Student: A phenylalanine is the only aromatic residue at this site on a flavodoxin domain-containing protein from Eubacteriales. The binder is a nanobody, and both chains are numbered sequentially, without an antibody scheme.

The target is: MKTMILFGSTYGYTKECAIKLANELEGEVCLVNIGKGTIPALDSYDTILIGGSIYMGQIQKKIKEYCISNEAALKNKNLGFFISCGTPDNFDDNIINAFPEPLLKSALSIENFGGELRTDKMKLSHKLITNLMKKATAKENNPQTKPLPQNIEKMVQTIQSKCH

The starting nanobody is: EVQLVESGGGVVQPGGSLRLSCAASGFTISDYLMYWYRQAAGIERELIARIRVGGGAEYVDSVKGRFTISRDNSENTMYLQMNSLRAEDTGLYYCAKMDPDVDEPAGNIWGQGTLVTVSS

Here is the predicted structure of the unmutated complex.
């Protein structure tokens, strides 16, 4: 099985998720950042996984334009889509806004990988405030950014079950 | 800045062994998916082995049981132990690092290759 993972990333979380996705998949995996890399021809790939980060309800323009321009070729592939959206309640709206409906209908897997605070980029004072807020508000699923790494595993299982 | 340098290639008889090295600089080798590819004359490069972040290894069928990929994080070096070598293993062996941010096809950074010749 030969897989291409094509992604857009604004803050690096989506890139980390795409790297984890590539790490878990079997076979040869090509990982391409659409903002930086040259996208190889689709012809030699069996499986295409496309994703990006959601900012103000929108995926990266380059991801959306690629899907539109290559819709016919993508429909012939084992297809998956992912988004990085920290607000899980908006998943259905965000996925429909991100990708053409004909491709979503043909997809084998569609997942939200969630979002993550970048604490390694925070100032020390911000880390202290964040820790105090976690202690004071650590109760339940408030609308906050949350990584959903189990959904990366779910996509891996779905794709590999369909291709074996 | 980021570089991969292969070494350890040479001439060996069928049934022999070689250990290839891939010395990495400019990044920490344990943080990335790493690959070994080989290229026989007149053929495109083929993936033969990969090592995952976290240490899991995967091989193509033609080398399973004969080749072992590993890395030494203290030396920032990846290895390919090749045993029971056959004539069809002759070729140029490349290590590669997955990097989705490079302006290269397939999203890999490549070494220059090391030649392995298996001759009777």
């Amino acid at each position: 099985m030969k897989t291409m993972i094509l992604f857009g990333s604004t803050y690096g979380y989506t890139k980390e998720c795409a790297i984890k996705l590539a790490n878990e998949l079997e076979g040869e995996v090509c990982l391409v950042n659409i903002g930086k890399g040259t996208i190889p021809a689709l012809d030699s790939y069996d499986t295409i996984l496309i994703g990006g980060s959601i900012y103000m309800g929108q995926i990266q323009k380059k991801i959306k334009e690629y899907c539109i321009s290559n819709e016919a070729a993508l429909k012939n592939k084992n297809l998956g889509f992912f988004i990085s959206c920290g607000t899980p309640d908006n998943f259905d709206d965000n996925i429909i806004n991100a990708f053409p409906e004909p491709l979503l209908k043909s997809a084998l897997s569609i997942e939200n990988f969630g979002g993550e605070l970048r604490t390694d980029k925070m100032k020390l004072s911000h880390k202290l405030i964040t820790n105090l807020m976690k202690k004071a508000t650590a109760k339940e699923n408030n609308p906050q950014t949350k990584p959903l790494p189990q959904n990366i595993e779910k996509m891996v299982q779905t794709i590999q079950s369909k291709c074996h | 800045e980021v570089q991969l340098v292969e070494s350890g290639g040479g001439v060996v008889q069928p049934g022999g062994s070689l250990r290839l090295s891939c010395a990495a600089s400019g990044f920490t080798i344990s943080d990335y998916l790493m690959y070994w590819y080989r290229q026989a004359a007149g053929i495109e490069r083929e993936l033969i082995a990969r090592i995952r972040v976290g240490g899991g290894a995967e091989y193509v069928d033609s080398v399973k049981g004969r080749f072992t990929i590993s890395r030494d994080n203290s030396e920032n070096t990846m290895y390919l132990q090749m045993n029971s070598l056959r004539a069809e293993d002759t070729g140029l062996y490349y290590c590669a690092k997955m990097d989705p941010d490079v302006d290269e096809p397939a999203g890999n950074i490549w070494g220059q290759g090391t030649l392995v010749t298996v001759s009777s």

How do they meet?

Tutor: The nanobody's CDR1 and CDR2 loops meet a helix end around target A22 and N23, while its framework lies against target E28. CDR3 reaches across the strands bearing L31 and that phenylalanine, F7, toward the target loop containing K36 and T38. All the structures and outcomes here are computed rather than measured, so real binding may differ.

Student: What does P100Q do in CDR3?

Tutor: It ranks lower than the start. Binder P100 rests against target F7, L31 and V32 and shares a backbone hydrogen bond with N33. The variant cannot be placed reliably, so it is only an inference that flexible, polar glutamine suits this hydrophobic patch less well. The start remains our working design, meaning the best so far.

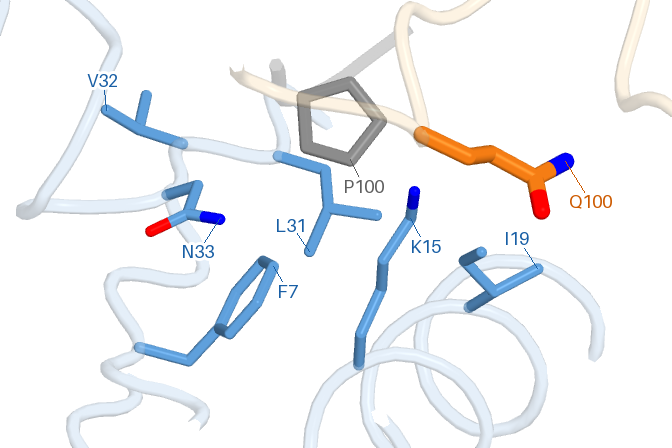
P100Q is overlaid on the earlier pose near target F7, L31 and N33, with the old side chain gray, the new one orange and target residues blue. The close-ups each come from a single predicted structure, whose polar contacts are dashed; a bond that most other predictions lack is treated as absent in the text.

Student: And D101H/D103S, in the same loop?

Tutor: Computed binding goes down sharply, so both aspartates stay. Binder D101 forms salt bridges with target K15 and K36 and a hydrogen bond with N33, while binder D103 hydrogen-bonds to target T38. The new contacts are uncertain. Removing a negative charge between two lysines is plausibly costly, but the swaps cannot be judged separately.

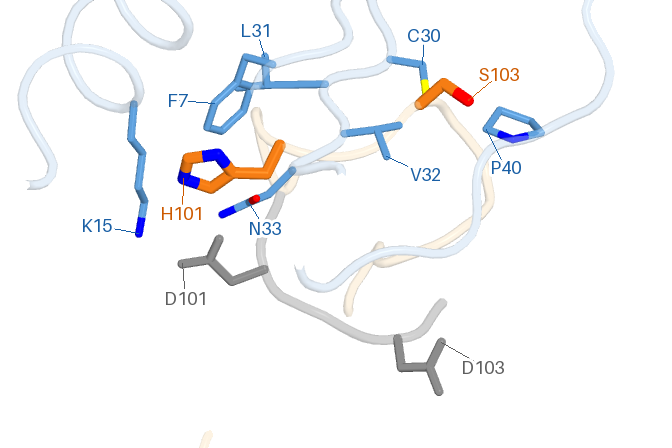
D101H/D103S is laid onto the earlier pose, with target K15, N33 and P40 among the residues drawn.

Student: How does L33I/A106G fare, spanning CDR1 and CDR3?

Tutor: It ranks higher and becomes the working design. Isoleucine sits against target A22 and N23 as leucine does, and glycine, like alanine, only grazes target C30 and L31. Binder D101 adds packing against target K15. Different branching or a freer backbone may improve the fit, but such similar contacts do not settle the cause.

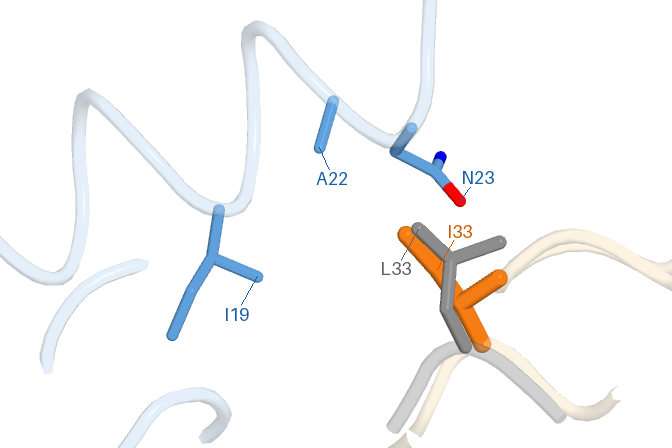
L33I is shown beside target I19, A22 and N23.

Student: What about R50G/V102I, in CDR2 and CDR3?

Tutor: Predicted affinity is far lower, and neither swap is kept. Binder R50 hydrogen-bonds to the backbone of target A22 and L25, whereas binder V102 merely brushes target G37. No dependable pose emerges for the variant. Arginine can reach exposed carbonyls at a helix end and glycine cannot, which is a likely explanation, though the isoleucine may contribute.

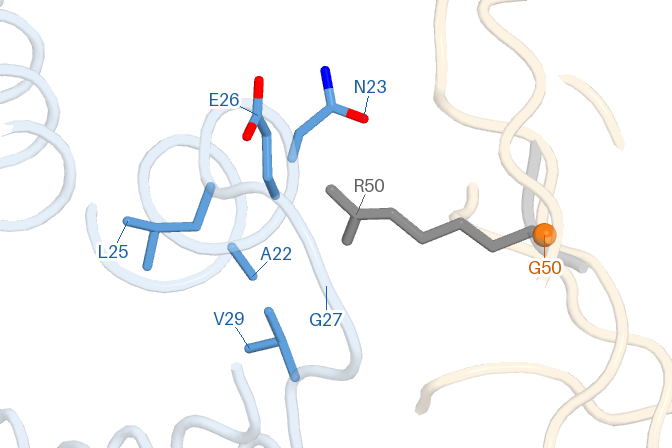
R50G appears with target A22, L25 and their neighbors.

Student: What happens with D103P in CDR3?

Tutor: Computed binding goes up greatly, and proline joins the working design. The aspartate hydrogen-bonds to target T38, including its backbone; proline bonds to T38 through its own backbone instead. Binder P105 now leans on T38 too, and binder D101 trades packing against target K15 for a salt bridge with K36. Proline restricts backbone motion, so it may hold CDR3 in a shape that matches this target loop.

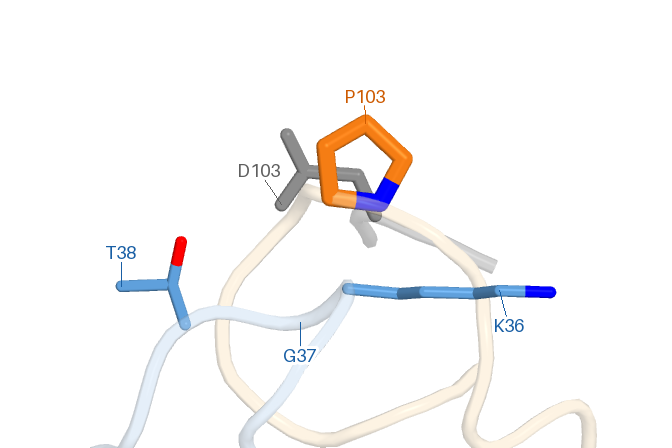
D103P is drawn next to target K36, G37 and T38.

Student: And V53I in CDR2?

Tutor: That is superior by the score and carries forward. Valine's backbone hydrogen bond to target N23 survives, and the longer isoleucine also presses against that residue. Elsewhere, binder P105 gains contact with target P40. The extra carbon seems to add packing without disturbing the existing bond.

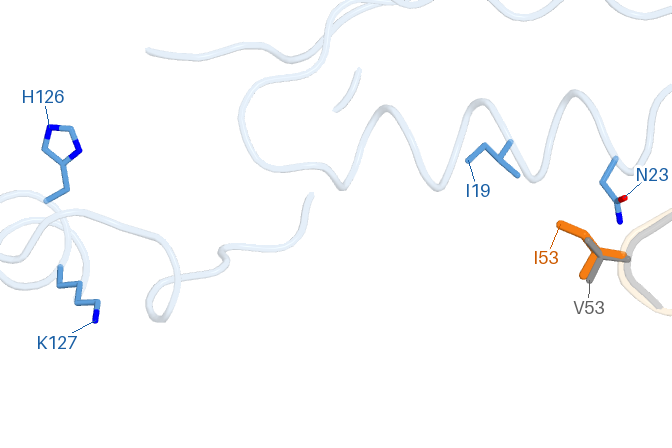
V53I is shown with target I19, N23, H126 and K127.

Student: How does G107K in CDR3 compare?

Tutor: It ranks far lower, so glycine stays. Glycine only skims target L31, and lysine finds no stable partner. Other CDR3 contacts disappear: binder P100 with target V32, the salt bridge from binder D101 to target K36, and the bond between the backbones of binder P103 and target T38. Binder E58 also sits near the similarly charged target E26. The loop may need glycine's small size or unusual backbone angles here.

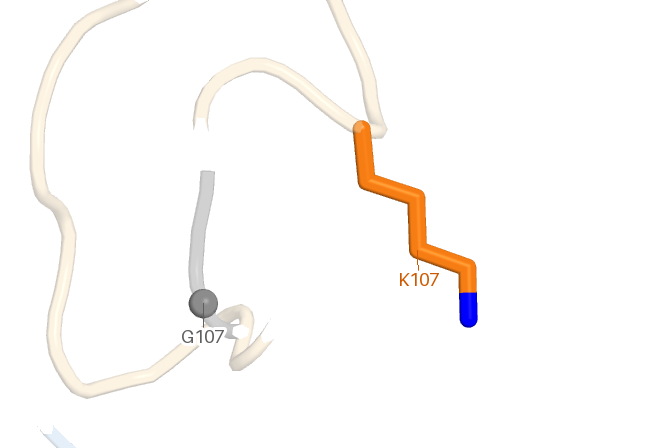
G107K is shown with the old binder laid onto the new pose and no target residue close enough to draw.

Student: What does P100I give?

Tutor: It is computed to be strongly unfavorable and is dropped. Isoleucine still touches target F7 and L31 and reaches K15 and I19, but loses proline's contact with V32 and its backbone bond to N33. Binder D101 and P103 also lose their hydrogen bonds to target N33 and T38, respectively. Hydrophobic character alone apparently cannot replace the geometry of the proline ring.

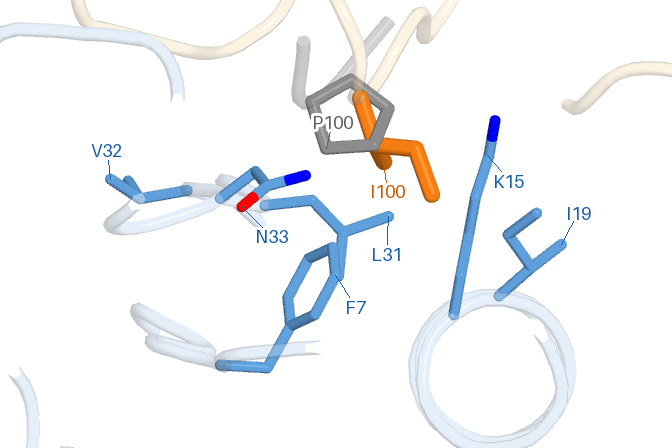
P100I appears among target F7, K15, I19, L31, V32 and N33.

Student: And P103D, returning to aspartate?

Tutor: Predicted affinity is lower, so proline is retained. Aspartate hydrogen-bonds to target T38, but proline's backbone bonding is gone, and binder P105 parts from target P40. This agrees with the opposite swap and suggests that loop shape matters more here than a polar side chain.

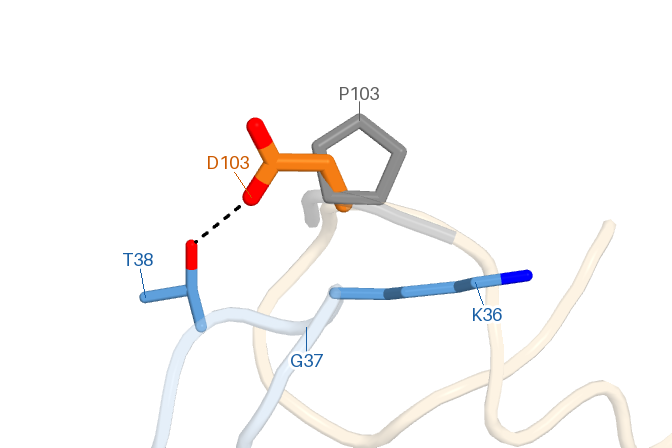
P103D is shown by target K36, G37 and T38.

Student: What comes of I33E/P105R, which adds charges to CDR1 and CDR3?

Tutor: The pair is far inferior by the score and is set aside. Glutamate touches target N23 and bonds to its backbone, but gives up isoleucine's contact with A22. Arginine loses proline's packing against target T38 and P40 with no lasting replacement. Binder R50 and P103 gain some contacts, yet the bond from binder Y35 to target V29 goes, along with the salt bridge to target K36 and the backbone pairing with T38. Either position, or both, may prefer a nonpolar residue.

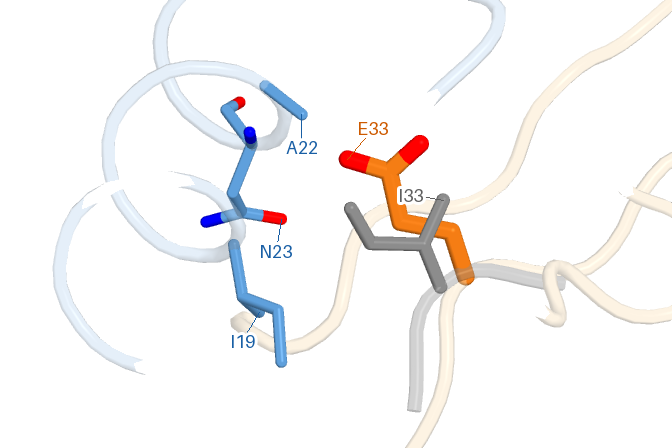
I33E is drawn beside target I19, A22 and N23.

Student: How about P100D?

Tutor: Computed binding goes down steeply, and the working design is unchanged. Aspartate makes a salt bridge with target K15 and still touches L31, but loses proline's contacts with F7, V32 and N33. As with isoleucine, the neighboring hydrogen bonds to target N33 and T38 vanish. A new charge pair seems poor compensation for a disturbed loop.

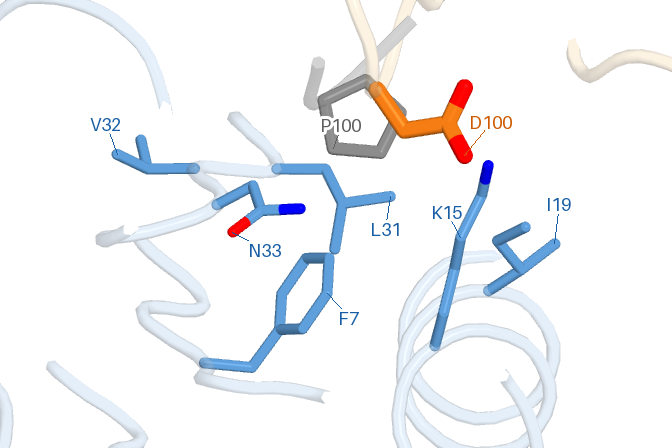
P100D is shown with target residues including F7, K15 and L31.

Student: And M98F/P105I, both in CDR3?

Tutor: This variant ranks much lower and is not kept. Binder M98 lies against target A22 and L31, and binder P105 against target T38 and P40. The variant's placement is too uncertain to describe. A rigid aromatic ring may fit poorly where methionine can bend, or the loop may miss its proline.

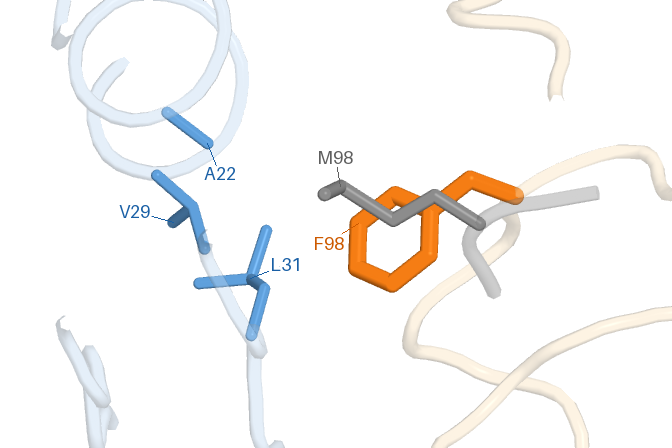
M98F appears near target A22, V29 and L31.

Student: What about Y35F/E58L, in CDR1 and CDR2?

Tutor: Predicted affinity is higher, and both enter the working design. Phenylalanine lacks tyrosine's hydrogen bond to the backbone of target V29 and only brushes that residue. Glutamate lies against target E26 and bonds to the backbone of G27, whereas leucine just grazes L25 and E26. Meanwhile, binder G106 gains a backbone bond with target T38. Removing a negative charge beside an acidic target loop may outweigh the lost bonds, though neither swap is tested alone.

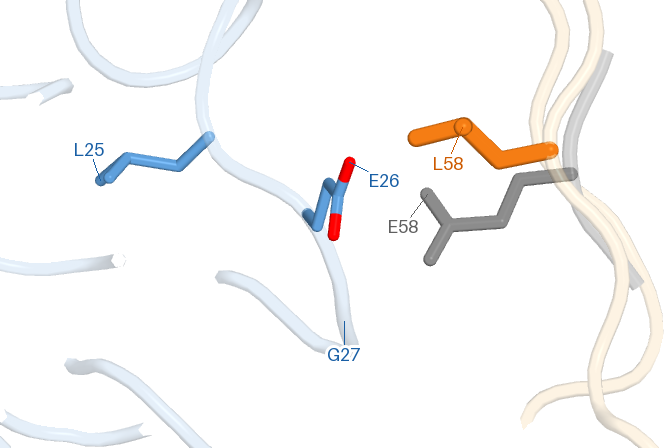
E58L is drawn with target L25, E26 and G27.

Student: How does M98W/G106A in CDR3 turn out?

Tutor: It is computed to be highly unfavorable, so both swaps are discarded. They replace the methionine touching target A22 and L31 and the glycine bonded to target T38, and no trustworthy pose results. Both variants with an aromatic residue at binder position 98 fare badly, hinting at limited room, but each carries a second swap.

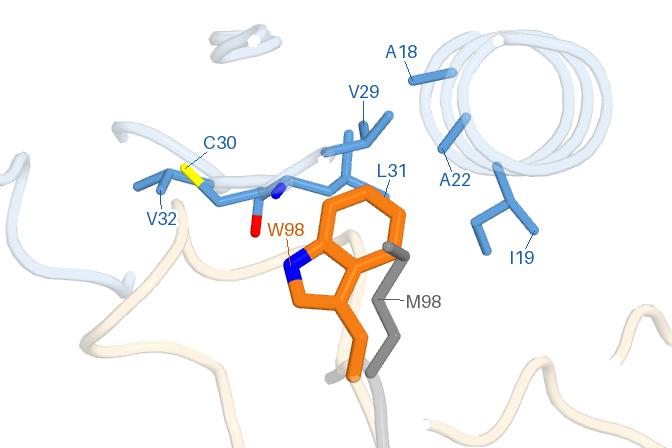
M98W is overlaid on the earlier pose near target I19, A22, V29 and L31.

Student: And G106M?

Tutor: It ranks about the same, and glycine stays. Methionine loses the backbone bond to target T38 and lightly touches E28, C30, L31, V32 and Y45. Binder P100 and D101 gain packing against target K15, while binder Y37 and P105 lose theirs against target E28 and T38, respectively. These changes may cancel. Since a large residue is tolerated here, alanine's size is unlikely to explain the previous result.

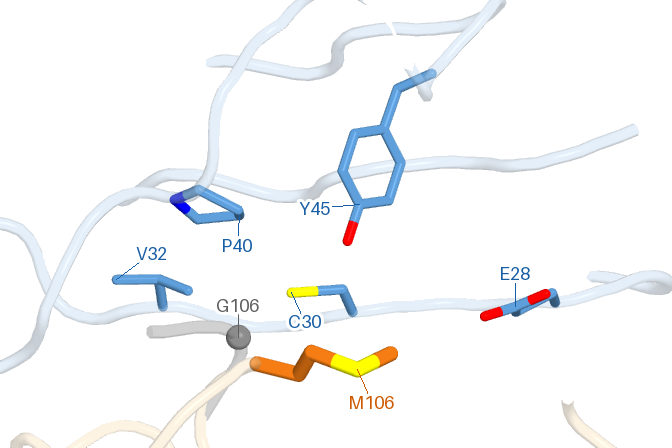
G106M is shown among target E28, C30, V32, P40 and Y45.

Student: What does R50T/D101W do, across CDR2 and CDR3?

Tutor: Predicted affinity is much lower, so the working design stands. With no reliable pose, the reasons are inferred. Threonine is probably too short for arginine's bonds to the backbone of target A22 and L25, and tryptophan cannot make aspartate's salt bridges with target K15 and K36. Either loss could matter.

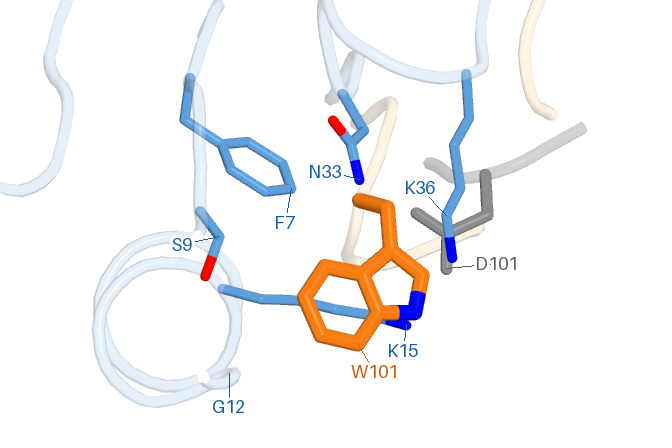
D101W is laid onto the earlier pose beside target F7, K15, N33 and K36.

Student: Which design is best overall?

Tutor: The one carrying L33I/Y35F/V53I/E58L/D103P/A106G. It ranks far higher than the start, and its interface is predicted with confidence.

Its sequence is: EVQLVESGGGVVQPGGSLRLSCAASGFTISDYIMFWYRQAAGIERELIARIRIGGGALYVDSVKGRFTISRDNSENTMYLQMNSLRAEDTGLYYCAKMDPDVPEPGGNIWGQGTLVTVSS

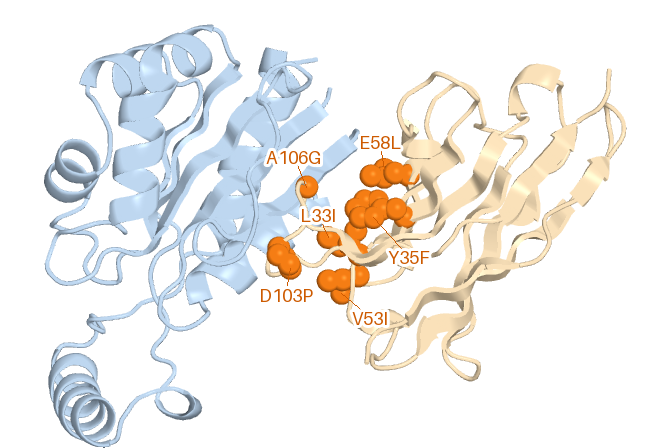
The whole final complex has the target in pale blue, the binder in pale orange and side chains that differ from the start as orange spheres.

Student: So what does this target want from a binder?

Tutor: The predictions favor a CDR3 shaped to follow the target's strands and adjoining loop. The clearest evidence is for proline at binder position 100 over target F7, L31 and V32, proline at binder position 103 beside target T38, and glycine rather than lysine at binder position 107. In CDR2, they favor I53 against target N23.

Paired swaps give less direct support for binder D101 between the target's lysines, binder R50 donating hydrogen bonds at the helix end, and nonpolar packing from binder I33, M98 and P105. Binder F35 and L58 are favored together, with leucine leaving a neutral side chain near target E26. Binder Y37 and L47 meet target E28, and binder R52 bonds to the target helix, but no swap tests them.

The predictions argue against replacing the CDR3 prolines and, more tentatively, against aromatic bulk at binder position 98 or removing the charges of R50 and D101. They favor keeping the loop's hydrogen bonds to target N33 and T38 over adding side-chain contacts at their expense.